A nanobody against the bacterial toxin RelG: notes on single and paired substitutions

Target, toxin RelG: MGYKVTWHETAVEDLRRLDEAGAREFVDKVDDHLSEDPLALGKPLKGIFRGLFRYRCGDYRVIYSIDRQEERLVVLTVGHGKEVYRKPG
Starting binder, a nanobody: QVQLVQSGGGLVQAGGSLRLSCAASVRLSDLLYIGWYRQAPGKQRELVADILSFGLALYADSGKGRFTISRDNAKNTVYLQMNRLKPEDTAVYYCHAKTRGGGGIEAWGQGTQVTVSS

Modelled complex:
Amino acid sequence: MGYKVTWHETAVEDLRRLDEAGAREFVDKVDDHLSEDPLALGKPLKGIFRGLFRYRCGDYRVIYSIDRQEERLVVLTVGHGKEVYRKPG
Amino acid sequence: QVQLVQSGGGLVQAGGSLRLSCAASVRLSDLLYIGWYRQAPGKQRELVADILSFGLALYADSGKGRFTISRDNAKNTVYLQMNRLKPEDTAVYYCHAKTRGGGGIEAWGQGTQVTVSS
Repeated sequence: MGYKVTWHETAVEDLRRLDEAGAREFVDKVDDHLSEDPLALGKPLKGIFRGLFRYRCGDYRVIYSIDRQEERLVVLTVGHGKEVYRKPG
Repeated sequence: QVQLVQSGGGLVQAGGSLRLSCAASVRLSDLLYIGWYRQAPGKQRELVADILSFGLALYADSGKGRFTISRDNAKNTVYLQMNRLKPEDTAVYYCHAKTRGGGGIEAWGQGTQVTVSS
């Protein structure tokens, strides 16, 4: 019983910057692992990003939101290390 | 179970074009990704192109700019349009897919020979 993963267009644009292997590995990791327990596997963000979560996949960080009622996970941004800091729209 | 049935392929002159098709036994929206691998004699199977569940197409460098992957959701079919073919593109092409969700099931098509003559 996992969350249904949805990809915001900003995350899709971020994925275009990865090579094929990186994008595939990342998509697999989110779909296979993060979706199973996104509240436990991610870390909640604070401040103006309150309500969002982050998850680390290799050298990249993922920012996502969770709708617990609908059991949906929305990936908002994907970035490299500390440079990932984009407000979702 | 996911079944992938391929069609297309064959012999073509260098510079020519071919379109491969792969029909899935499930809705394409149920797949995490679907695309093509190829294997030339004496080489390892390599990814050619994928299309992800949300529509993003990914291409290996070998076919980038020459190959286009697309899908027809109503027919549960994906297509690989291969233009400006080179003898180096000669290989058996395999459709490959993985279902969505943890522990997703992978499936392979039967393989289609593409031969590009110089």

Residues are numbered sequentially along each chain, so binder positions do not follow an antibody numbering scheme. Everything said here about structure or binding strength comes from a predictive model; none of it was measured at the bench.

RelG is the toxin half of a bacterial toxin-antitoxin pair. The site lay mainly on its helices, with a strand and loops at the edge. It combined a greasy patch (target Trp7, Val12, Leu15 and Val27) with charged groups: target Arg16 and Arg24 on one side, and target Asp28, Asp31 and Asp32 on the other. In the starting model, the binder's second loop covered much of the greasy patch. Binder Asp50 formed a salt bridge with target Arg24, and binder Lys98, in the third loop, paired with target Asp28 and Asp32. Each mutant below was built on the best design so far, called the template.

The first mutant carried G103K. Binder Gly103 sat in the third loop near target Asp32 but made little real contact with it. Flagging G103K: predicted to be probably indistinguishable from the template, which stayed as it was. Lys103 made no firmer contact with Asp32, although neighboring binder Gly102 gained a backbone-to-backbone hydrogen bond with target Asp31. A positive charge near an acid is reasonable chemistry, but here it formed no salt bridge, which may be why little changed.

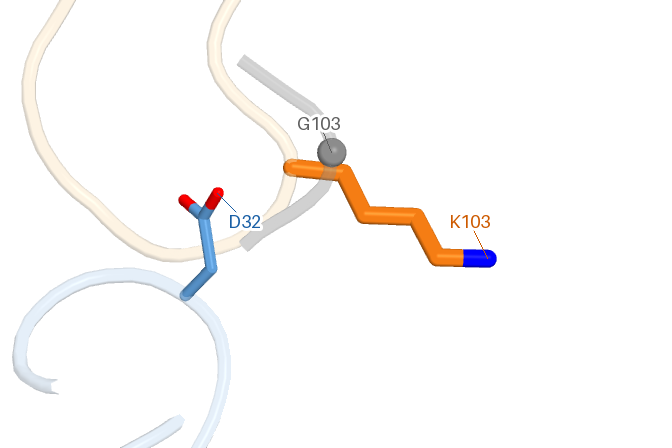
Close-up of G103K, with the old side chain gray, the new one orange and target Asp32 blue. Dashes in these pictures mark polar contacts in a single prediction; a bond that most other predictions lack is treated as absent in the text.

The next substitution was L56I, in the second loop. Binder Leu56 had rested against target Arg16. With L56I, this binder was predicted to grip the target much worse, and the substitution was dropped. The model gave no reliable placement for the complex, so there were no new contacts to read. Leucine and isoleucine are equally greasy and similar in size; the likelier culprit is shape, since isoleucine branches closer to the backbone.

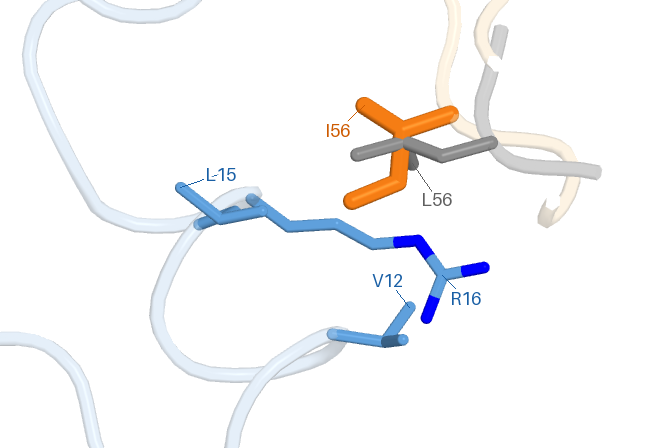
Close-up of L56I, with the old side chain gray, the new one orange and target Val12, Leu15 and Arg16 blue.

A57T changed the adjacent position. Binder Ala57 had no steady contact with the target. Against the target, the A57T form was predicted to perform on a par with the template, which was kept. Thr57 made no steady contact either. A small side chain replaced by another small one, away from the target, probably had little to act on.

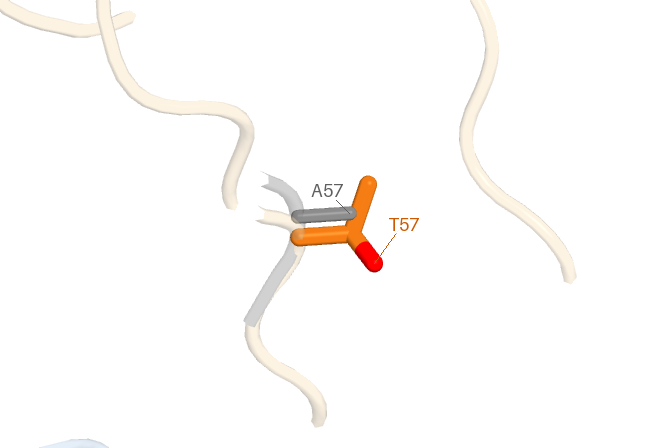
Close-up of A57T, with the old side chain gray and the new one orange; no target residue is close enough to be drawn.

K98R came next, in the third loop, where binder Lys98 held its salt bridges with target Asp28 and Asp32. With the template as the baseline, K98R was predicted to lower affinity for the target, and Lys98 was retained. No dependable pose emerged, so the fate of the salt bridges is unknown. Arginine keeps the positive charge, so loss of charge cannot be the reason, and the contacts do not supply another.

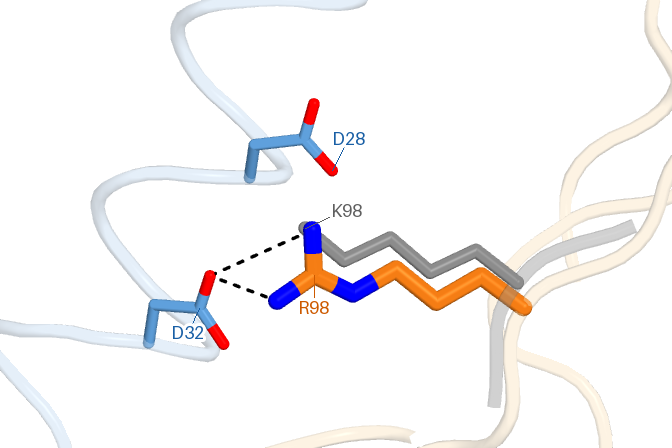
Close-up of K98R on the starting design, with the old side chain gray, the new one orange and target Asp28 and Asp32 blue.

Position 56 was then revisited with L56W, again replacing the leucine that lay against target Arg16. The L56W variant, set against the template, was predicted to be an equivalent binder of the target, and the template did not change. Trp56 spread across target Leu15, Arg16, Glu20 and Ala23, and the backbone of binder Gly102 gained a hydrogen bond to target Ser35. In exchange, binder Tyr33 lost its hydrogen bond to target Arg24, binder Phe54 lost contact with target Leu15, and binder Leu58 lost contact with target Ala23. The broad new surface was probably offset by these losses.

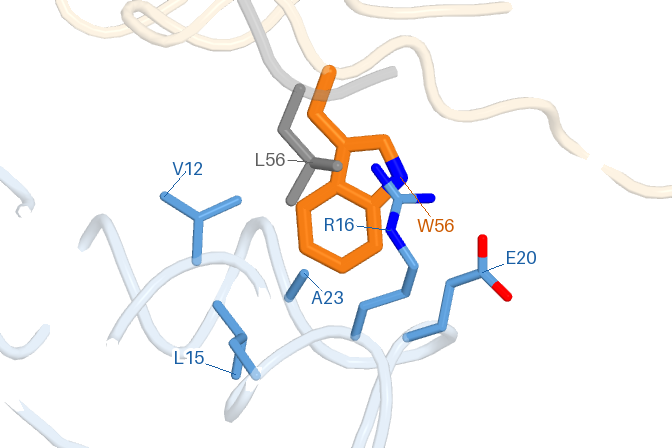
Close-up of L56W, with the old side chain gray, the new one orange and target Val12, Leu15, Arg16, Glu20 and Ala23 blue.

F54I addressed the greasy patch directly. Binder Phe54 had packed against target Trp7, Val12, Leu15 and Val27. Against the template, F54I was predicted to tie on binding, and Phe54 stayed. Ile54 kept its contacts with Trp7, Val12 and Val27 but not with Leu15. Elsewhere, binder Leu52 reached target Ala23 and Arg24, and binder Arg100 formed a salt bridge with target Asp31. Isoleucine is smaller than phenylalanine but still greasy, which probably let it hold most of the patch.

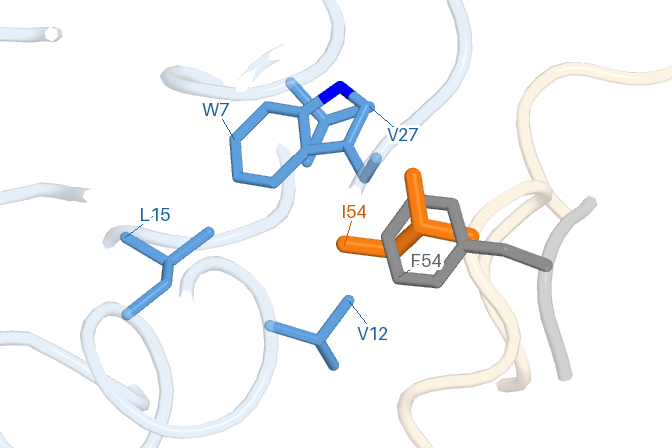
Close-up of F54I, with the old side chain gray, the new one orange and target Trp7, Val12, Leu15 and Val27 blue.

D50Q replaced an acid in the second loop. Binder Asp50 had packed against target Arg24 and formed a salt bridge with it. Flagging D50Q: predicted to be probably looser than the template, so Asp50 was kept. The model found no trustworthy pose. Glutamine is polar but uncharged and cannot form that salt bridge, which is the likely reason for the loss.

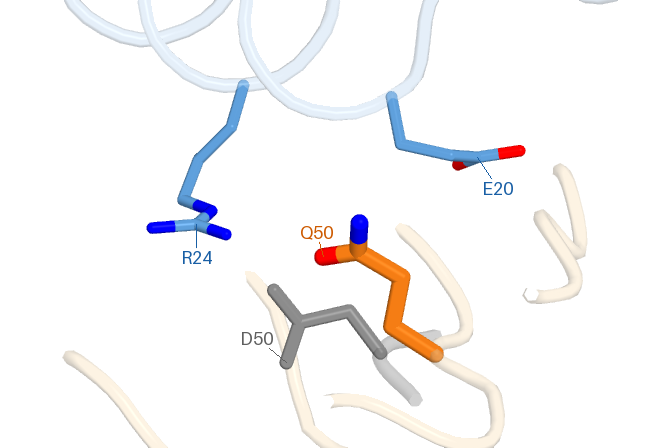
Close-up of D50Q, with the old side chain gray, the new one orange and target Glu20 and Arg24 blue.

The following mutant combined two substitutions, Y33R and S53F. Binder Tyr33, in the first loop, had packed against target Arg24 and Asp28 and hydrogen-bonded to both; binder Ser53, in the second, had no steady contact. With Y33R and S53F together, this binder was predicted to grip the target better, and both were carried forward. Arg33 formed a salt bridge with Asp28 and packed on Arg24, despite the like charges lying close together. Phe53 packed on target Trp7 and Val27. The whole pose shifted: binder Phe54 left Trp7 and Val12 while its backbone gained a hydrogen bond to target Arg16, binder Leu56 left Arg16, and binder Leu52 gained contact with target Ala23 and Arg24. A new charge pair and a new greasy contact could both have helped, but this mutant cannot divide the credit between them.

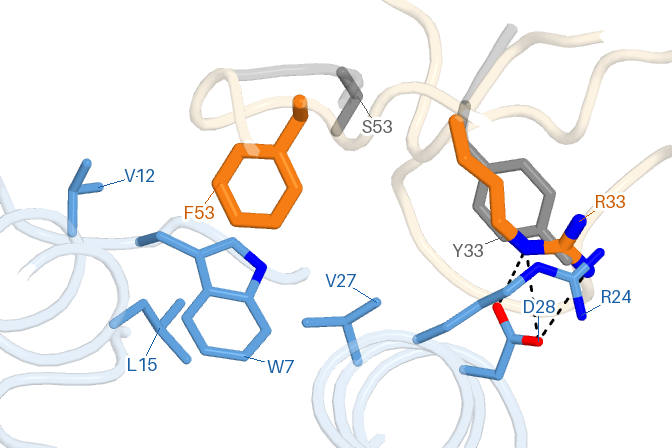
Close-up of Y33R and S53F, with the old side chains gray, the new ones orange and target Trp7, Val12, Leu15, Arg24, Val27 and Asp28 blue.

On that new template, G103R was tried. Binder Gly103 now lay near target Asp31, Asp32 and Glu36 with only slight contact. Against the target, the G103R form was predicted to perform better than the template, and Arg103 was carried forward. It formed a salt bridge with Glu36, packed on Glu36 and target Met1, and made a backbone-to-backbone hydrogen bond with Asp31. Binder Gly101 gained a similar bond with target Val5. The new pairing of opposite charges is the likeliest source of the gain.

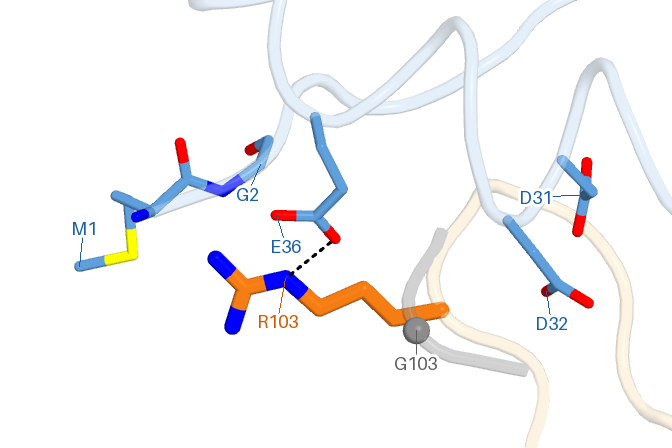
Close-up of G103R, with the old side chain gray, the new one orange and target Met1, Gly2, Asp31, Asp32 and Glu36 blue.

K98Y returned to the lysine that held salt bridges with target Asp28 and Asp32. With the template as the baseline, K98Y was predicted to lower affinity for the target by a large margin, and Lys98 remained. Again there was no reliable pose to inspect. Tyrosine carries no positive charge to set against the two acids, a probable cause of the loss.

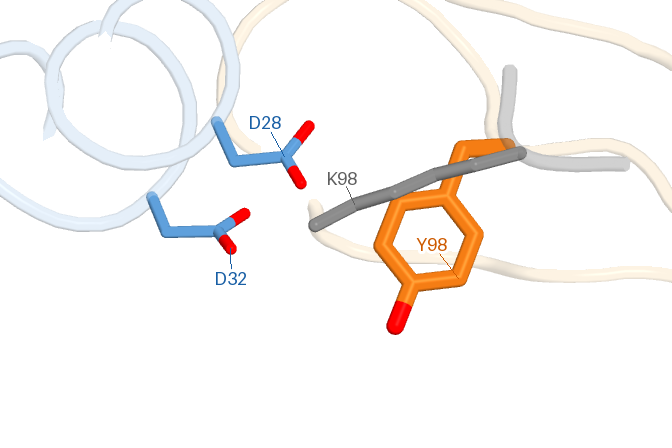
Close-up of K98Y, with the old side chain gray, the new one orange and target Asp28 and Asp32 blue.

F54Y came next. In the shifted pose, binder Phe54 packed on target Leu15 and Arg16, and its backbone hydrogen-bonded to Arg16. The F54Y variant, set against the template, was predicted to be a stronger binder of the target, and Tyr54 was carried forward. It still packed on Leu15 and Arg16, though the backbone hydrogen bond was no longer seen. Binder Leu56 and Leu58 both gained contact with target Glu20. Tyrosine keeps the aromatic ring and adds a polar hydroxyl, which may suit this mixed greasy and charged spot, but no hydrogen bond from that hydroxyl was seen to confirm it.

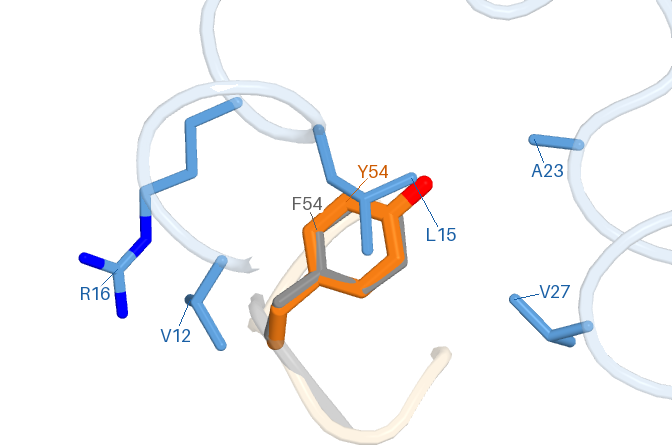
Close-up of F54Y, with the old side chain gray, the new one orange and target Val12, Leu15, Arg16, Ala23 and Val27 blue.

R33K tested one of the residues carried forward earlier. Binder Arg33 packed on target Arg24 and formed a salt bridge with target Asp28. Against the template, R33K was predicted to lose on binding, and heavily, so Arg33 stayed. No pose could be trusted. Lysine has the same charge but lacks arginine's broad, flat end group, so charge alone was probably not enough here.

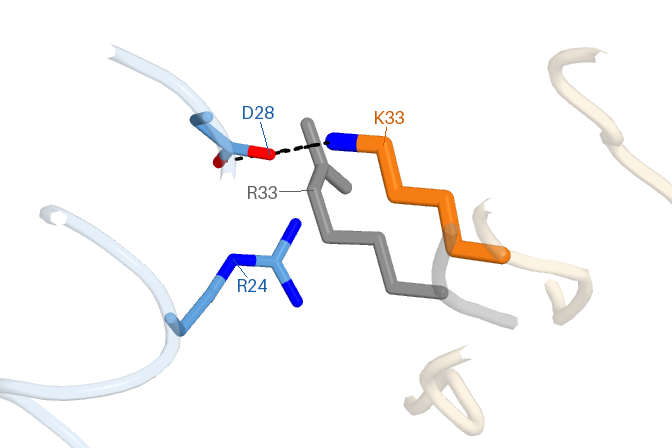
Close-up of R33K, with the old side chain gray, the new one orange and target Arg24 and Asp28 blue.

L58F enlarged a greasy residue in the second loop. Binder Leu58 had packed on target Glu20 and Arg24. Flagging L58F: predicted to be probably far looser than the template, and Leu58 was kept. Phe58 held both contacts and added target Ala21. Around it, however, binder Tyr37 lost its hydrogen bond to Arg24, binder Leu47 lost its packing on Arg24, and binder Leu52 lost target Ala23. The bulkier ring probably fitted at its neighbors' expense.

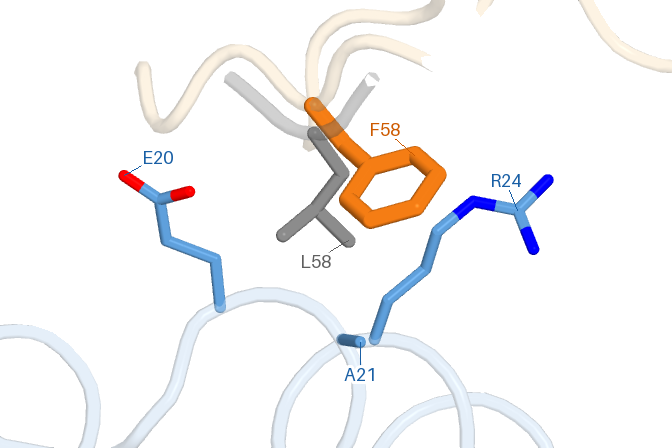
Close-up of L58F, with the old side chain gray, the new one orange and target Glu20, Ala21 and Arg24 blue.

Two third-loop substitutions were then made together, R100I and G101R. Binder Arg100 had only slight contact with target Trp7 and Asp31. The backbone of binder Gly101 hydrogen-bonded to target Asp31 and to the backbone of target Val5. With R100I and G101R, this binder was predicted to grip the target far worse, and neither was kept. Neither new residue made steady contact. The pose shifted, and binder Asp50 and Tyr54 lost their packing on target Arg24 and Arg16, respectively. Arginine's bulk in place of glycine may have pushed the loop away, but the two changes were not separated.

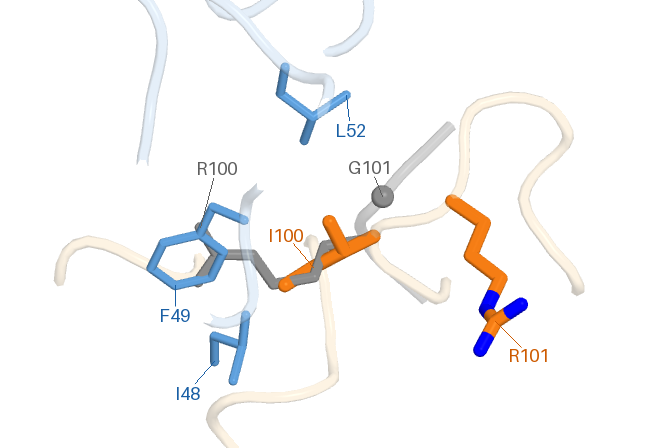
Close-up of R100I and G101R, with the old binder laid onto the new pose, old side chains gray, new ones orange and target Ile48, Phe49 and Leu52 blue.

K98R was tried again, now on the improved template, where binder Lys98 still bridged target Asp28 and Asp32. Against the target, the K98R form was predicted to perform on a par with the template, which was left alone. Arg98 kept both salt bridges, and the backbone of binder Gly104 gained a hydrogen bond to Asp32. The retained positive charge probably explains the tie. Why the same substitution fared worse on the starting design remains unclear.

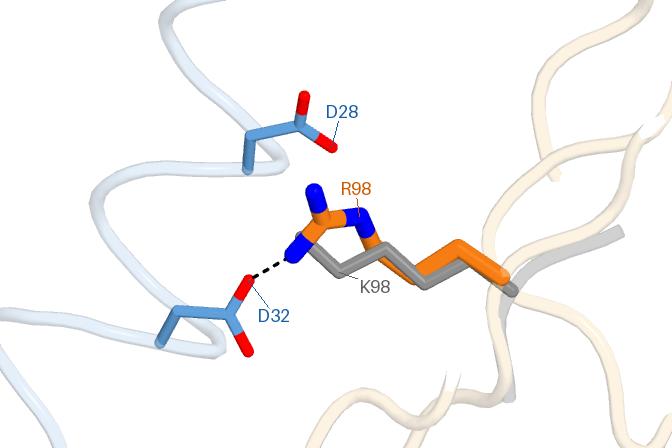
Close-up of K98R on the improved template, with the old side chain gray, the new one orange and target Asp28 and Asp32 blue.

L32N put a polar residue in the first loop, where binder Leu32 had packed on target Val27 and Asp31. With the template as the baseline, L32N was predicted to lower affinity for the target severely, and Leu32 stayed. Asn32 hydrogen-bonded to Asp31 but no longer packed on Val27. Binder Leu47 and Asp50 lost packing on target Arg24, and binder Gly101 lost its backbone bond with target Val5. One new polar contact probably could not repay the lost greasy one.

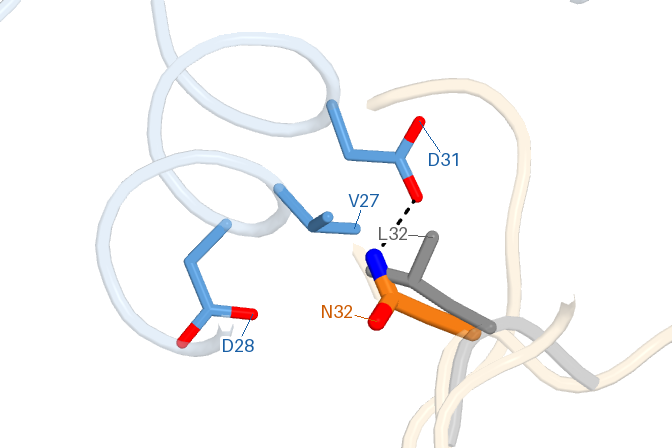
Close-up of L32N, with the old side chain gray, the new one orange and target Val27, Asp28 and Asp31 blue.

G102L placed a side chain on a third-loop glycine whose backbone had hydrogen-bonded to target Asp31. The G102L variant, set against the template, was predicted to be a weaker binder of the target, and Gly102 was retained. Leu102 packed on target Gly2 and Glu36, while binder Leu32 gained target Asp28 and binder Leu52 gained target Val27. The bond to Asp31 was gone, as were the contact of binder Tyr54 with target Arg16 and the backbone bond between binder Gly101 and target Val5. The added bulk probably disturbed a close backbone fit.

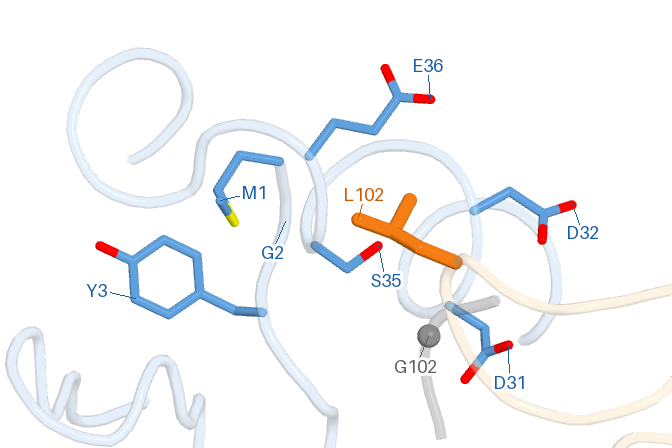
Close-up of G102L, with the old side chain gray, the new one orange and target Met1, Gly2, Tyr3, Asp31, Asp32, Ser35 and Glu36 blue.

That left the template with Y33R, S53F, G103R and F54Y as the best design overall, predicted to bind far better than the start, with a confidently modelled interface.

Final binder: QVQLVQSGGGLVQAGGSLRLSCAASVRLSDLLRIGWYRQAPGKQRELVADILFYGLALYADSGKGRFTISRDNAKNTVYLQMNRLKPEDTAVYYCHAKTRGGRGIEAWGQGTQVTVSS

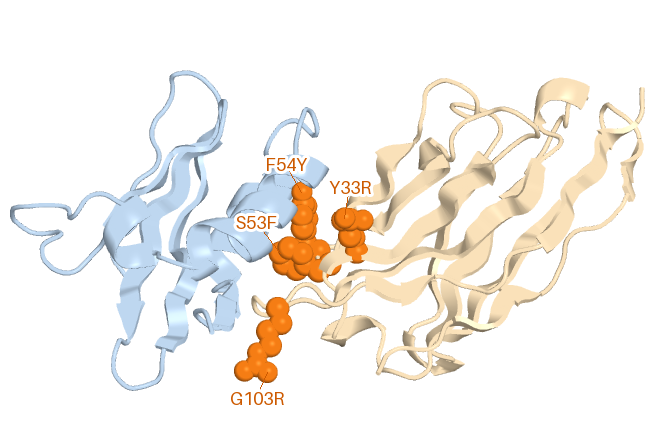
The whole final complex, with the target pale blue, the binder pale orange and the side chains that differ from the start shown as orange spheres.

What the predictions favor for this target is a binder that matches its charges while keeping the greasy patch covered. Facing target Asp28 and Asp32, binder position 98 needs a positive side chain: lysine was the safer choice, arginine was tolerated only on the improved template, and tyrosine failed. Position 33 favors arginine beside target Arg24 and Asp28, and lysine was no substitute, though the original gain came together with S53F. Position 50 should stay acidic to pair with target Arg24.

For the greasy contacts, leucine is favored at 32 and 58; asparagine at the first and phenylalanine at the second were costly. Position 56 accepted leucine or tryptophan but not isoleucine. Position 54 favors an aromatic residue, with tyrosine best on the improved template, although isoleucine matched phenylalanine on the starting design. Phenylalanine at 53 adds contact with target Trp7 and Val27, but its own share of the gain is unproven.

In the third loop, glycine is favored at 102, and probably at 101, where the only test also changed position 100. Arginine at 103 was favorable where lysine, tried on the earlier template, was neutral; its contact with target Glu36 is not among the firm contacts of the final model, so that explanation stays tentative. The main things to avoid are losing a charge that faces an opposite one, adding bulk where the backbone sits close, and trading a buried greasy contact for a single polar one.